The surface this nanobody covers on an archaeal molybdopterin converting factor subunit 1 consists of an exposed strand, the loop that follows it and one face of a helix.

Target sequence: MLLKVKYFARFRELAGKGEEDFEVGDGINVLDLKKMILNDHPLLLSYESSMIVARNDNFARDEEYLRAGDEIDFFPPVSGG

Starting nanobody: EVQLQASGGGLVQAGGSLRLSCAASRSVFSDGLNGWYRQAPGKQRELVASIFPNGVTAYPDSVKGRFAISRDNAENTVYLQMNSLKPEDTAVYYCNTFLDVTTNFWGQGTQVTVSS

Backbone model:
Amino acid sequence: MLLKVKYFARFRELAGKGEEDFEVGDGINVLDLKKMILNDHPLLLSYESSMIVARNDNFARDEEYLRAGDEIDFFPPVSGG
Amino acid sequence: EVQLQASGGGLVQAGGSLRLSCAASRSVFSDGLNGWYRQAPGKQRELVASIFPNGVTAYPDSVKGRFAISRDNAENTVYLQMNSLKPEDTAVYYCNTFLDVTTNFWGQGTQVTVSS
Repeated sequence: MLLKVKYFARFRELAGKGEEDFEVGDGINVLDLKKMILNDHPLLLSYESSMIVARNDNFARDEEYLRAGDEIDFFPPVSGG
Repeated sequence: EVQLQASGGGLVQAGGSLRLSCAASRSVFSDGLNGWYRQAPGKQRELVASIFPNGVTAYPDSVKGRFAISRDNAENTVYLQMNSLKPEDTAVYYCNTFLDVTTNFWGQGTQVTVSS
């Protein structure tokens, strides 16, 4: 399935890009994707517990499974802005 | 202490194939997010393949359909099959296993050079 990942605010600088696409097999959730993104962009590691993740413009819970065509957005903490 | 050894790089003509191997000094791949990364001169290191603990794989669009990651837990080894290689695939390739934010292991790289 095709997923789009976007990075907002300072996360764009830390990831070195504003968006990227992945081809992913069925059976992973938001937490799984977060781990892959943190490993791919290690400057984000310190934000693991404080980052905001949205799935299709709604706040995403770790246990939500991903579906084809999802957009997953990563934001820094709001007050740290 | 975990050591990862990447091997299998070399010189190959465009359109060719290579298989990279990443051997771990002990059993770590079954519990980790395992990945292959590459870095070309002057560029950032980028992910080219991941395999999750449950066996699900993920690939960035740049290698879609050409690369395949696999894992052999009995041999403590992760593989990257690279097909239909292009000159832009030329890079040093690194393997990695990520257990959690405090436990992240990287191998030394293996050079892949794709000639036109």

Residues are numbered sequentially along each chain, not by an antibody scheme. All structures and binding changes here are computed, reflecting how a model judges each interface, and none is measured.

At the start, the binder's Thr57, Tyr59 and Asp61 form backbone hydrogen bonds with the target's Gly25, Glu23 and Asp21. On the target helix, Met36 is surrounded by the binder's Leu33, Leu47, Ser50, Phe52 and Ala58, while Asn39 hydrogen-bonds with the binder's Tyr37, Asn96 and Asn104. Each variant carries replacements in the binder and is compared with the parent, the best design so far.

Carrying Phe52Trp, the binder is predicted to attach far less firmly. In the parent, this CDR2 phenylalanine lies against the target's Ile28, Asp32 and Met36, between loop and helix. With tryptophan, no reliable binding mode emerges, perhaps because the double ring does not fit that space.

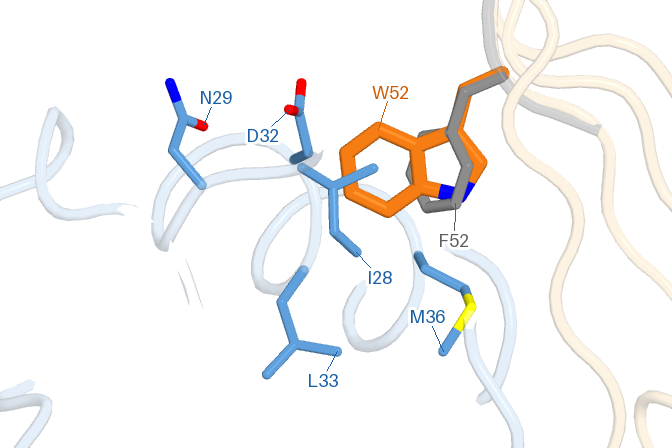
Phe52Trp overlaid on the parent's pose near the target's Ile28, Asp32 and Met36, with the old side chain gray, the new one orange and target residues blue. Only one of the repeated predictions is pictured each time, with dashes for its possible hydrogen bonds; the discussion ignores those that don't recur across predictions.

For Phe98Met, the predicted outcome is a gain of affinity. This CDR3 position keeps its contacts with the target's Lys35 and Asn39 but gives up Leu45, and elsewhere the binder's Asp61 settles against the target's Asp21. A flexible methionine may follow the helix surface better than a rigid ring. This variant becomes the parent.

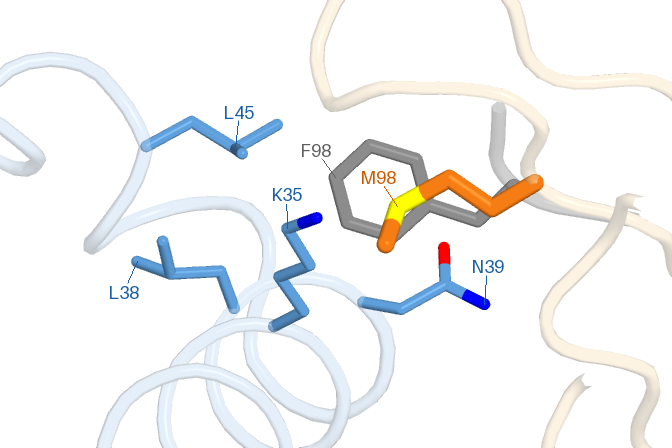
Phe98Met beside the target's Lys35, Leu38, Asn39 and Leu45.

Set against the parent, Phe52Gly/Ala58Gly is expected to bind far more weakly. Both CDR2 side chains covered the target's Met36, with Ala58 also touching Val24, and without them the model cannot place the binder with confidence. Lost packing and a looser backbone are plausible causes, but the two replacements cannot be judged separately.

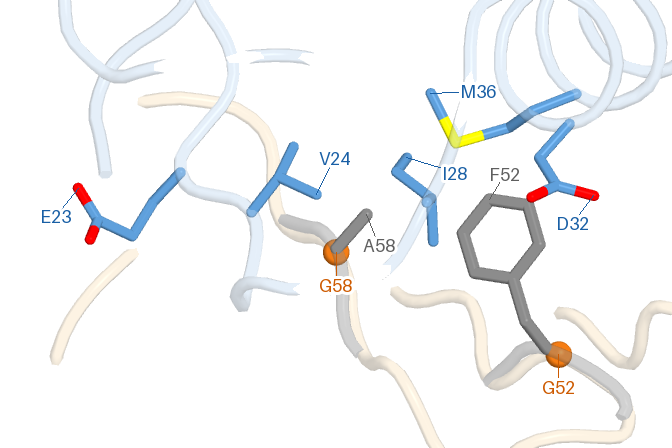
Phe52Gly/Ala58Gly overlaid on the parent's pose near the target's Val24, Ile28, Asp32 and Met36.

The binder with Val101Tyr is a stronger predicted hit than the parent. Valine at this CDR3 position reached the target's Leu45 and Glu48. Tyrosine keeps both and adds Lys35 and Leu38, so its broad ring probably covers nonpolar surface that valine left open. The replacement is carried forward.

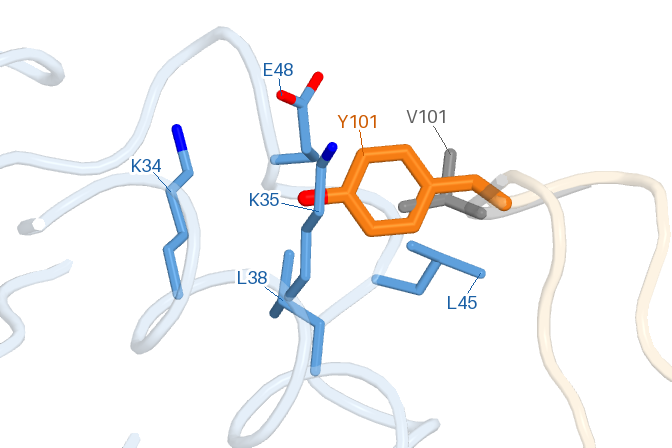
Val101Tyr beside the target's Lys35, Leu38, Leu45 and Glu48.

With Tyr101Ala, modelled binding deteriorates. Alanine loses the target's Lys35, Leu38 and Leu45 and only grazes Glu48. This supports the idea that the position benefits from reach, and the tyrosine stays.

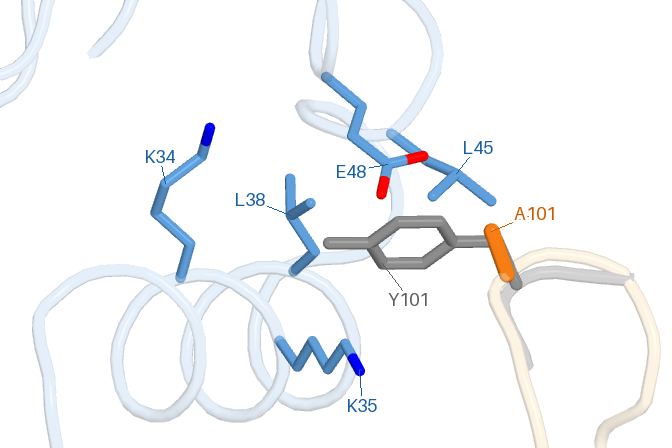
Tyr101Ala with the target's Lys35, Leu38, Leu45 and Glu48.

Carrying Ser50Tyr, the binder should hold the target far less firmly, according to the prediction. Tyrosine touches the target's Met36, as this CDR2 serine did, but the binder's Leu33 loses Met36 and its Met98 loses Lys35. The bulky ring seems to prop the neighbouring residues away from the helix.

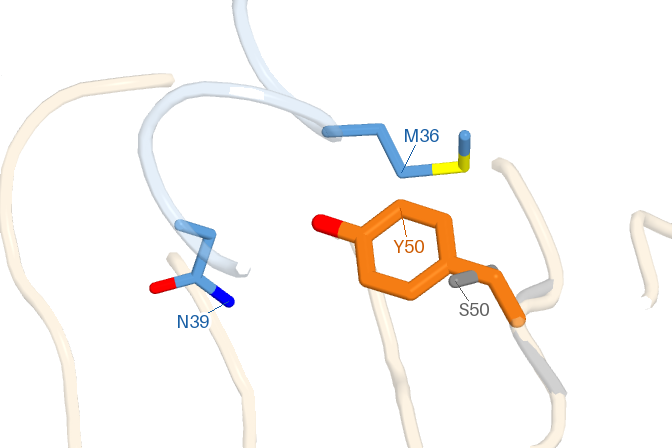
Ser50Tyr beside the target's Met36 and Asn39.

For Tyr59Ser, the prediction is essentially no change in affinity. This CDR2 residue bonds to the target's Glu23 backbone to backbone, which serine does equally well. The binder's Lys64 slips off Glu23, and its Asp61 lies near the like-charged target Asp21, with little net effect. The parent is kept.

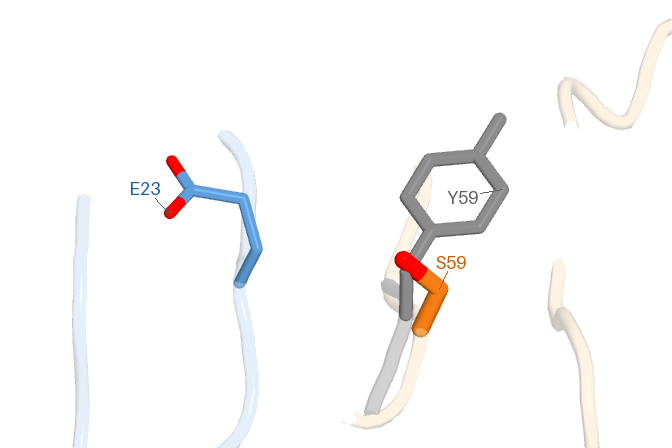
Tyr59Ser beside the target's Glu23.

Compared with the parent, Phe52Tyr is computed to bind far more weakly. The binder adopts a different pose, in which residue 52 leaves the target's Ile28, Asp32 and Met36 for Lys35, Leu38, Asn39 and Leu45. Only a hydroxyl has been added, which suggests that the original site tolerates little extra size or polarity.

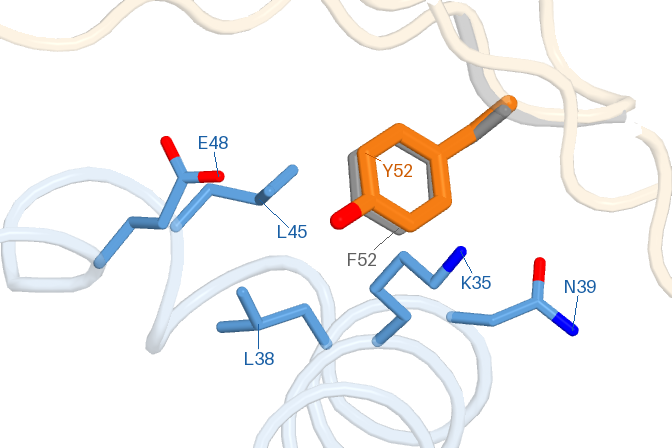
Phe52Tyr near the target's Lys35, Leu38, Asn39 and Leu45, with the parent overlaid on the variant's pose.

The binder with Val56Asn/Tyr59Lys is a weaker predicted hit. Valine in CDR2 lay along the target loop from Gly25 to Ile28. Asparagine keeps Ile28 and hydrogen-bonds to the backbone of Asp26, while Lys59 preserves the backbone bond to the target's Glu23. The new polar bond may not repay the lost packing, though the lysine could also contribute.

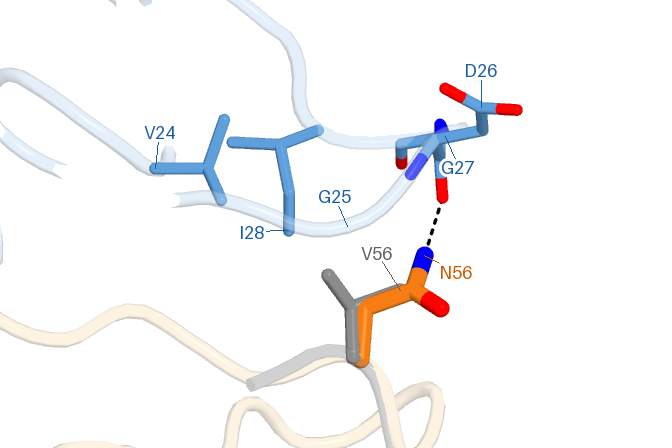
Val56Asn beside the target's Gly25, Asp26, Gly27 and Ile28.

With Ser50Phe/Tyr59Leu, predicted binding deteriorates sharply. The parent's contacts from these positions, to the target's Met36 and Glu23, give way to an uncertain placement. Given the behaviour of tyrosine at 50, crowding there is the likelier cause, although this pair does not isolate it.

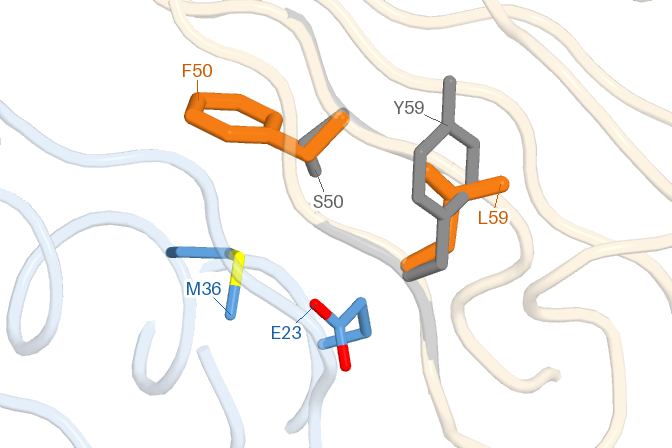
Ser50Phe/Tyr59Leu overlaid on the parent's pose near the target's Met36 and Glu23.

Carrying Tyr59Met, the binder is expected to attach about as firmly as the parent. The backbone bond to the target's Glu23 persists, and the binder's Lys64 gains a salt bridge to the same residue. An exposed charge pair often adds little, since water competes for both partners. The parent is unchanged.

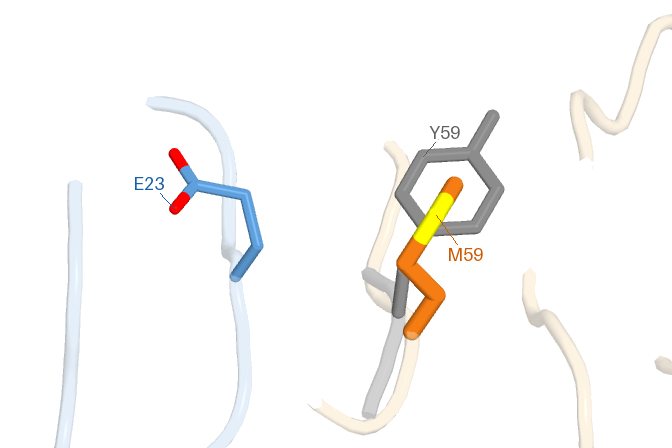
Tyr59Met beside the target's Glu23.

For Ser50Pro/Asn96Tyr, the computed outcome is a large loss of affinity, with no dependable pose. Ser50 touched the target's Met36, and Asn96 in CDR3 hydrogen-bonded to its Asn39. Proline could distort the binder's backbone, and tyrosine puts a large ring in place of a compact amide. Either might be responsible.

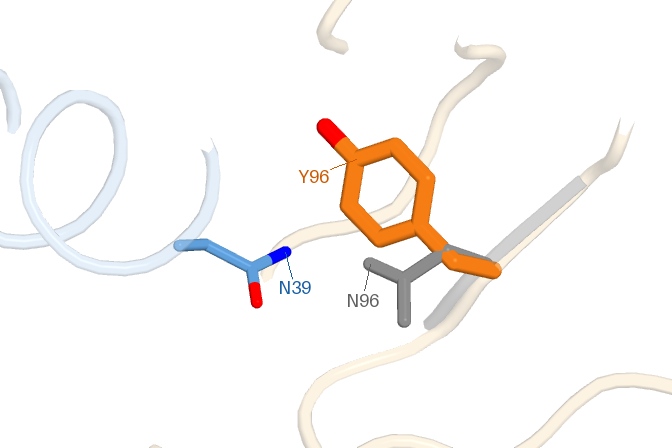
Asn96Tyr overlaid on the parent's pose near the target's Asn39.

Next to the parent, Phe52Gln/Asn96Arg is predicted to bind far more weakly. It removes the ring that rested on the target's Ile28, Asp32 and Met36 and sets a long, charged side chain where an amide met Asn39. No convincing complex forms, and the share of each replacement is unknown.

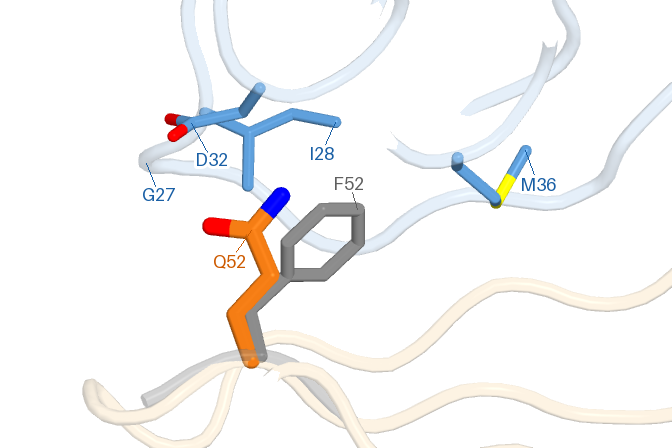
Phe52Gln overlaid on the parent's pose near the target's Gly27, Ile28, Asp32 and Met36.

The binder with Val56Ala/Ala58Val is a far weaker hit in the model. It docks differently: residue 56 leaves the target loop and just brushes Leu45, while residue 58 trades Val24 and Met36 for Glu48. The composition is unchanged, so where the bulk sits appears to matter.

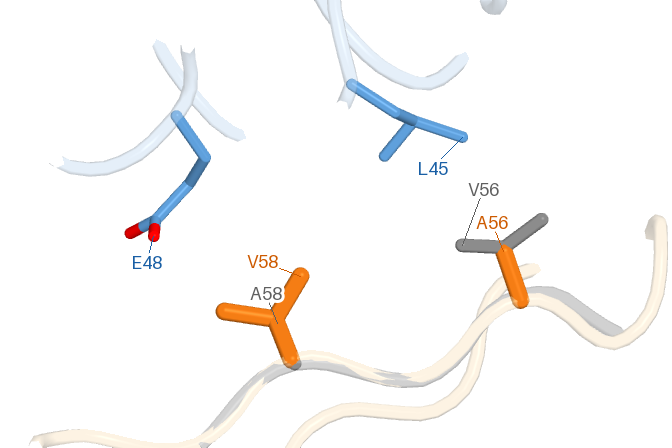
Val56Ala/Ala58Val near the target's Leu45 and Glu48, with the parent overlaid on the variant's pose.

With Thr57Ser/Met98Trp, expected binding falls steeply and the pose becomes unreliable. Thr57 in CDR2 bonded to the target's Gly25 through its backbone, which serine could in principle also do. Tryptophan may be too bulky for methionine's place against the target's Lys35 and Asn39, but neither replacement is tested alone.

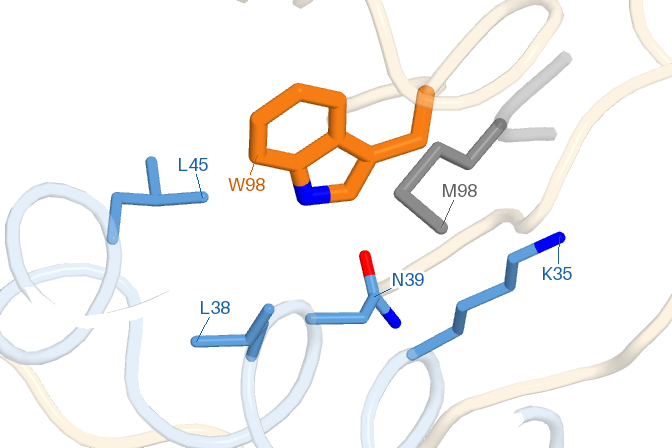
Met98Trp with the target's Lys35, Leu38, Asn39 and Leu45.

Carrying Ser50Leu, the binder is modelled as attaching far less firmly, and it finds no well-defined position. Leucine might seem a natural partner for the target's Met36, which serine touched. The result suggests that room at this position matters more than hydrophobic character.

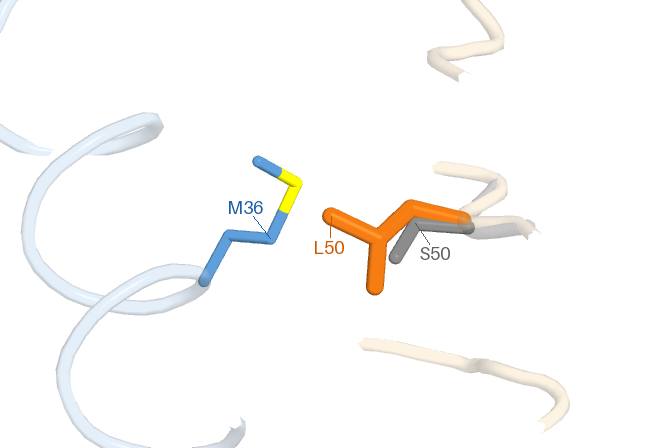
Ser50Leu overlaid on the parent's pose near the target's Met36.

For Asn34Asp/Thr102Ser, the predicted outcome is a gain of affinity. Neither position, in CDR1 and CDR3 respectively, touches the target consistently before or after, so their contacts do not explain the result. An indirect effect on loop shape or charge is possible. Both replacements pass into the new parent.

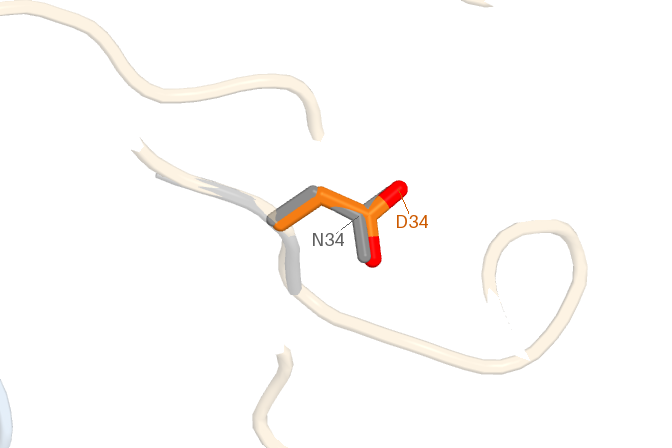
Asn34Asp, with no target residue close enough to be drawn.

Measured against this parent in the model, Ala58Phe is predicted to bind far more weakly. Alanine's methyl group fitted between the target's Val24 and Met36, and with phenylalanine no trustworthy pose appears. The gap between strand and helix is probably too narrow for a ring.

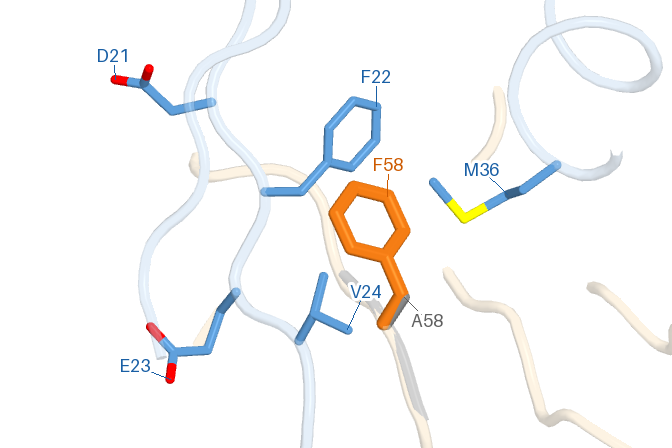
Ala58Phe overlaid on the parent's pose near the target's Phe22, Glu23, Val24 and Met36.

The best design overall is Asn34Asp/Phe98Met/Val101Tyr/Thr102Ser, which has a confidently modelled interface and is predicted to bind far better than the starting nanobody. In this complex, its Tyr101 sits differently than when first introduced, lying against the target's Asp32 and Lys35, with a hydrogen bond to Asp32 and one from its backbone to Lys35.

Final nanobody: EVQLQASGGGLVQAGGSLRLSCAASRSVFSDGLDGWYRQAPGKQRELVASIFPNGVTAYPDSVKGRFAISRDNAENTVYLQMNSLKPEDTAVYYCNTMLDYSTNFWGQGTQVTVSS

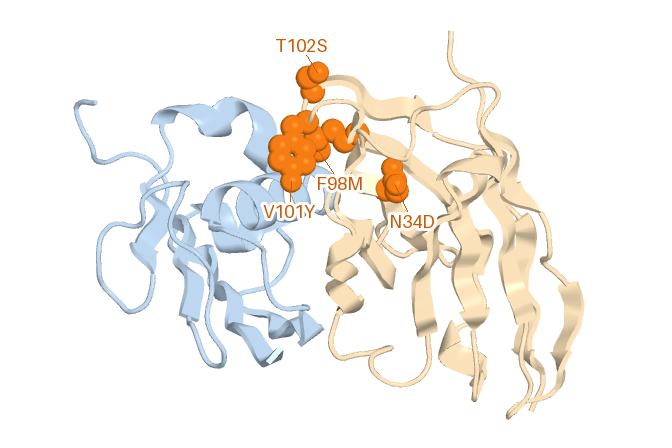
The whole final complex, with the target pale blue, the binder pale orange and the side chains that differ from the start as orange spheres.

For this target, the predictions favor a close fit around its Met36: phenylalanine at binder position 52, with small residues at 50 and 58, here serine and alanine. Along the target's strand and loop, they favor preserving the backbone bonds from binder positions 57, 59 and 61, and the side chain at 59 can be tyrosine, serine or methionine. Valine at 56 and the polar partners of the target's Asn39, namely Tyr37, Asn96 and Asn104, are reasonable to keep, although 56 and 96 were changed only in pairs and the others not at all.

Room for predicted improvement lies in CDR3, near the target's Lys35, where a flexible methionine suits position 98 and a large tyrosine suits 101. Asp34 and Ser102 are favored as a pair, for reasons that remain unclear. The changes to avoid are added bulk at 50 or 58, even closely related rings at 52, and trimming 101 to alanine.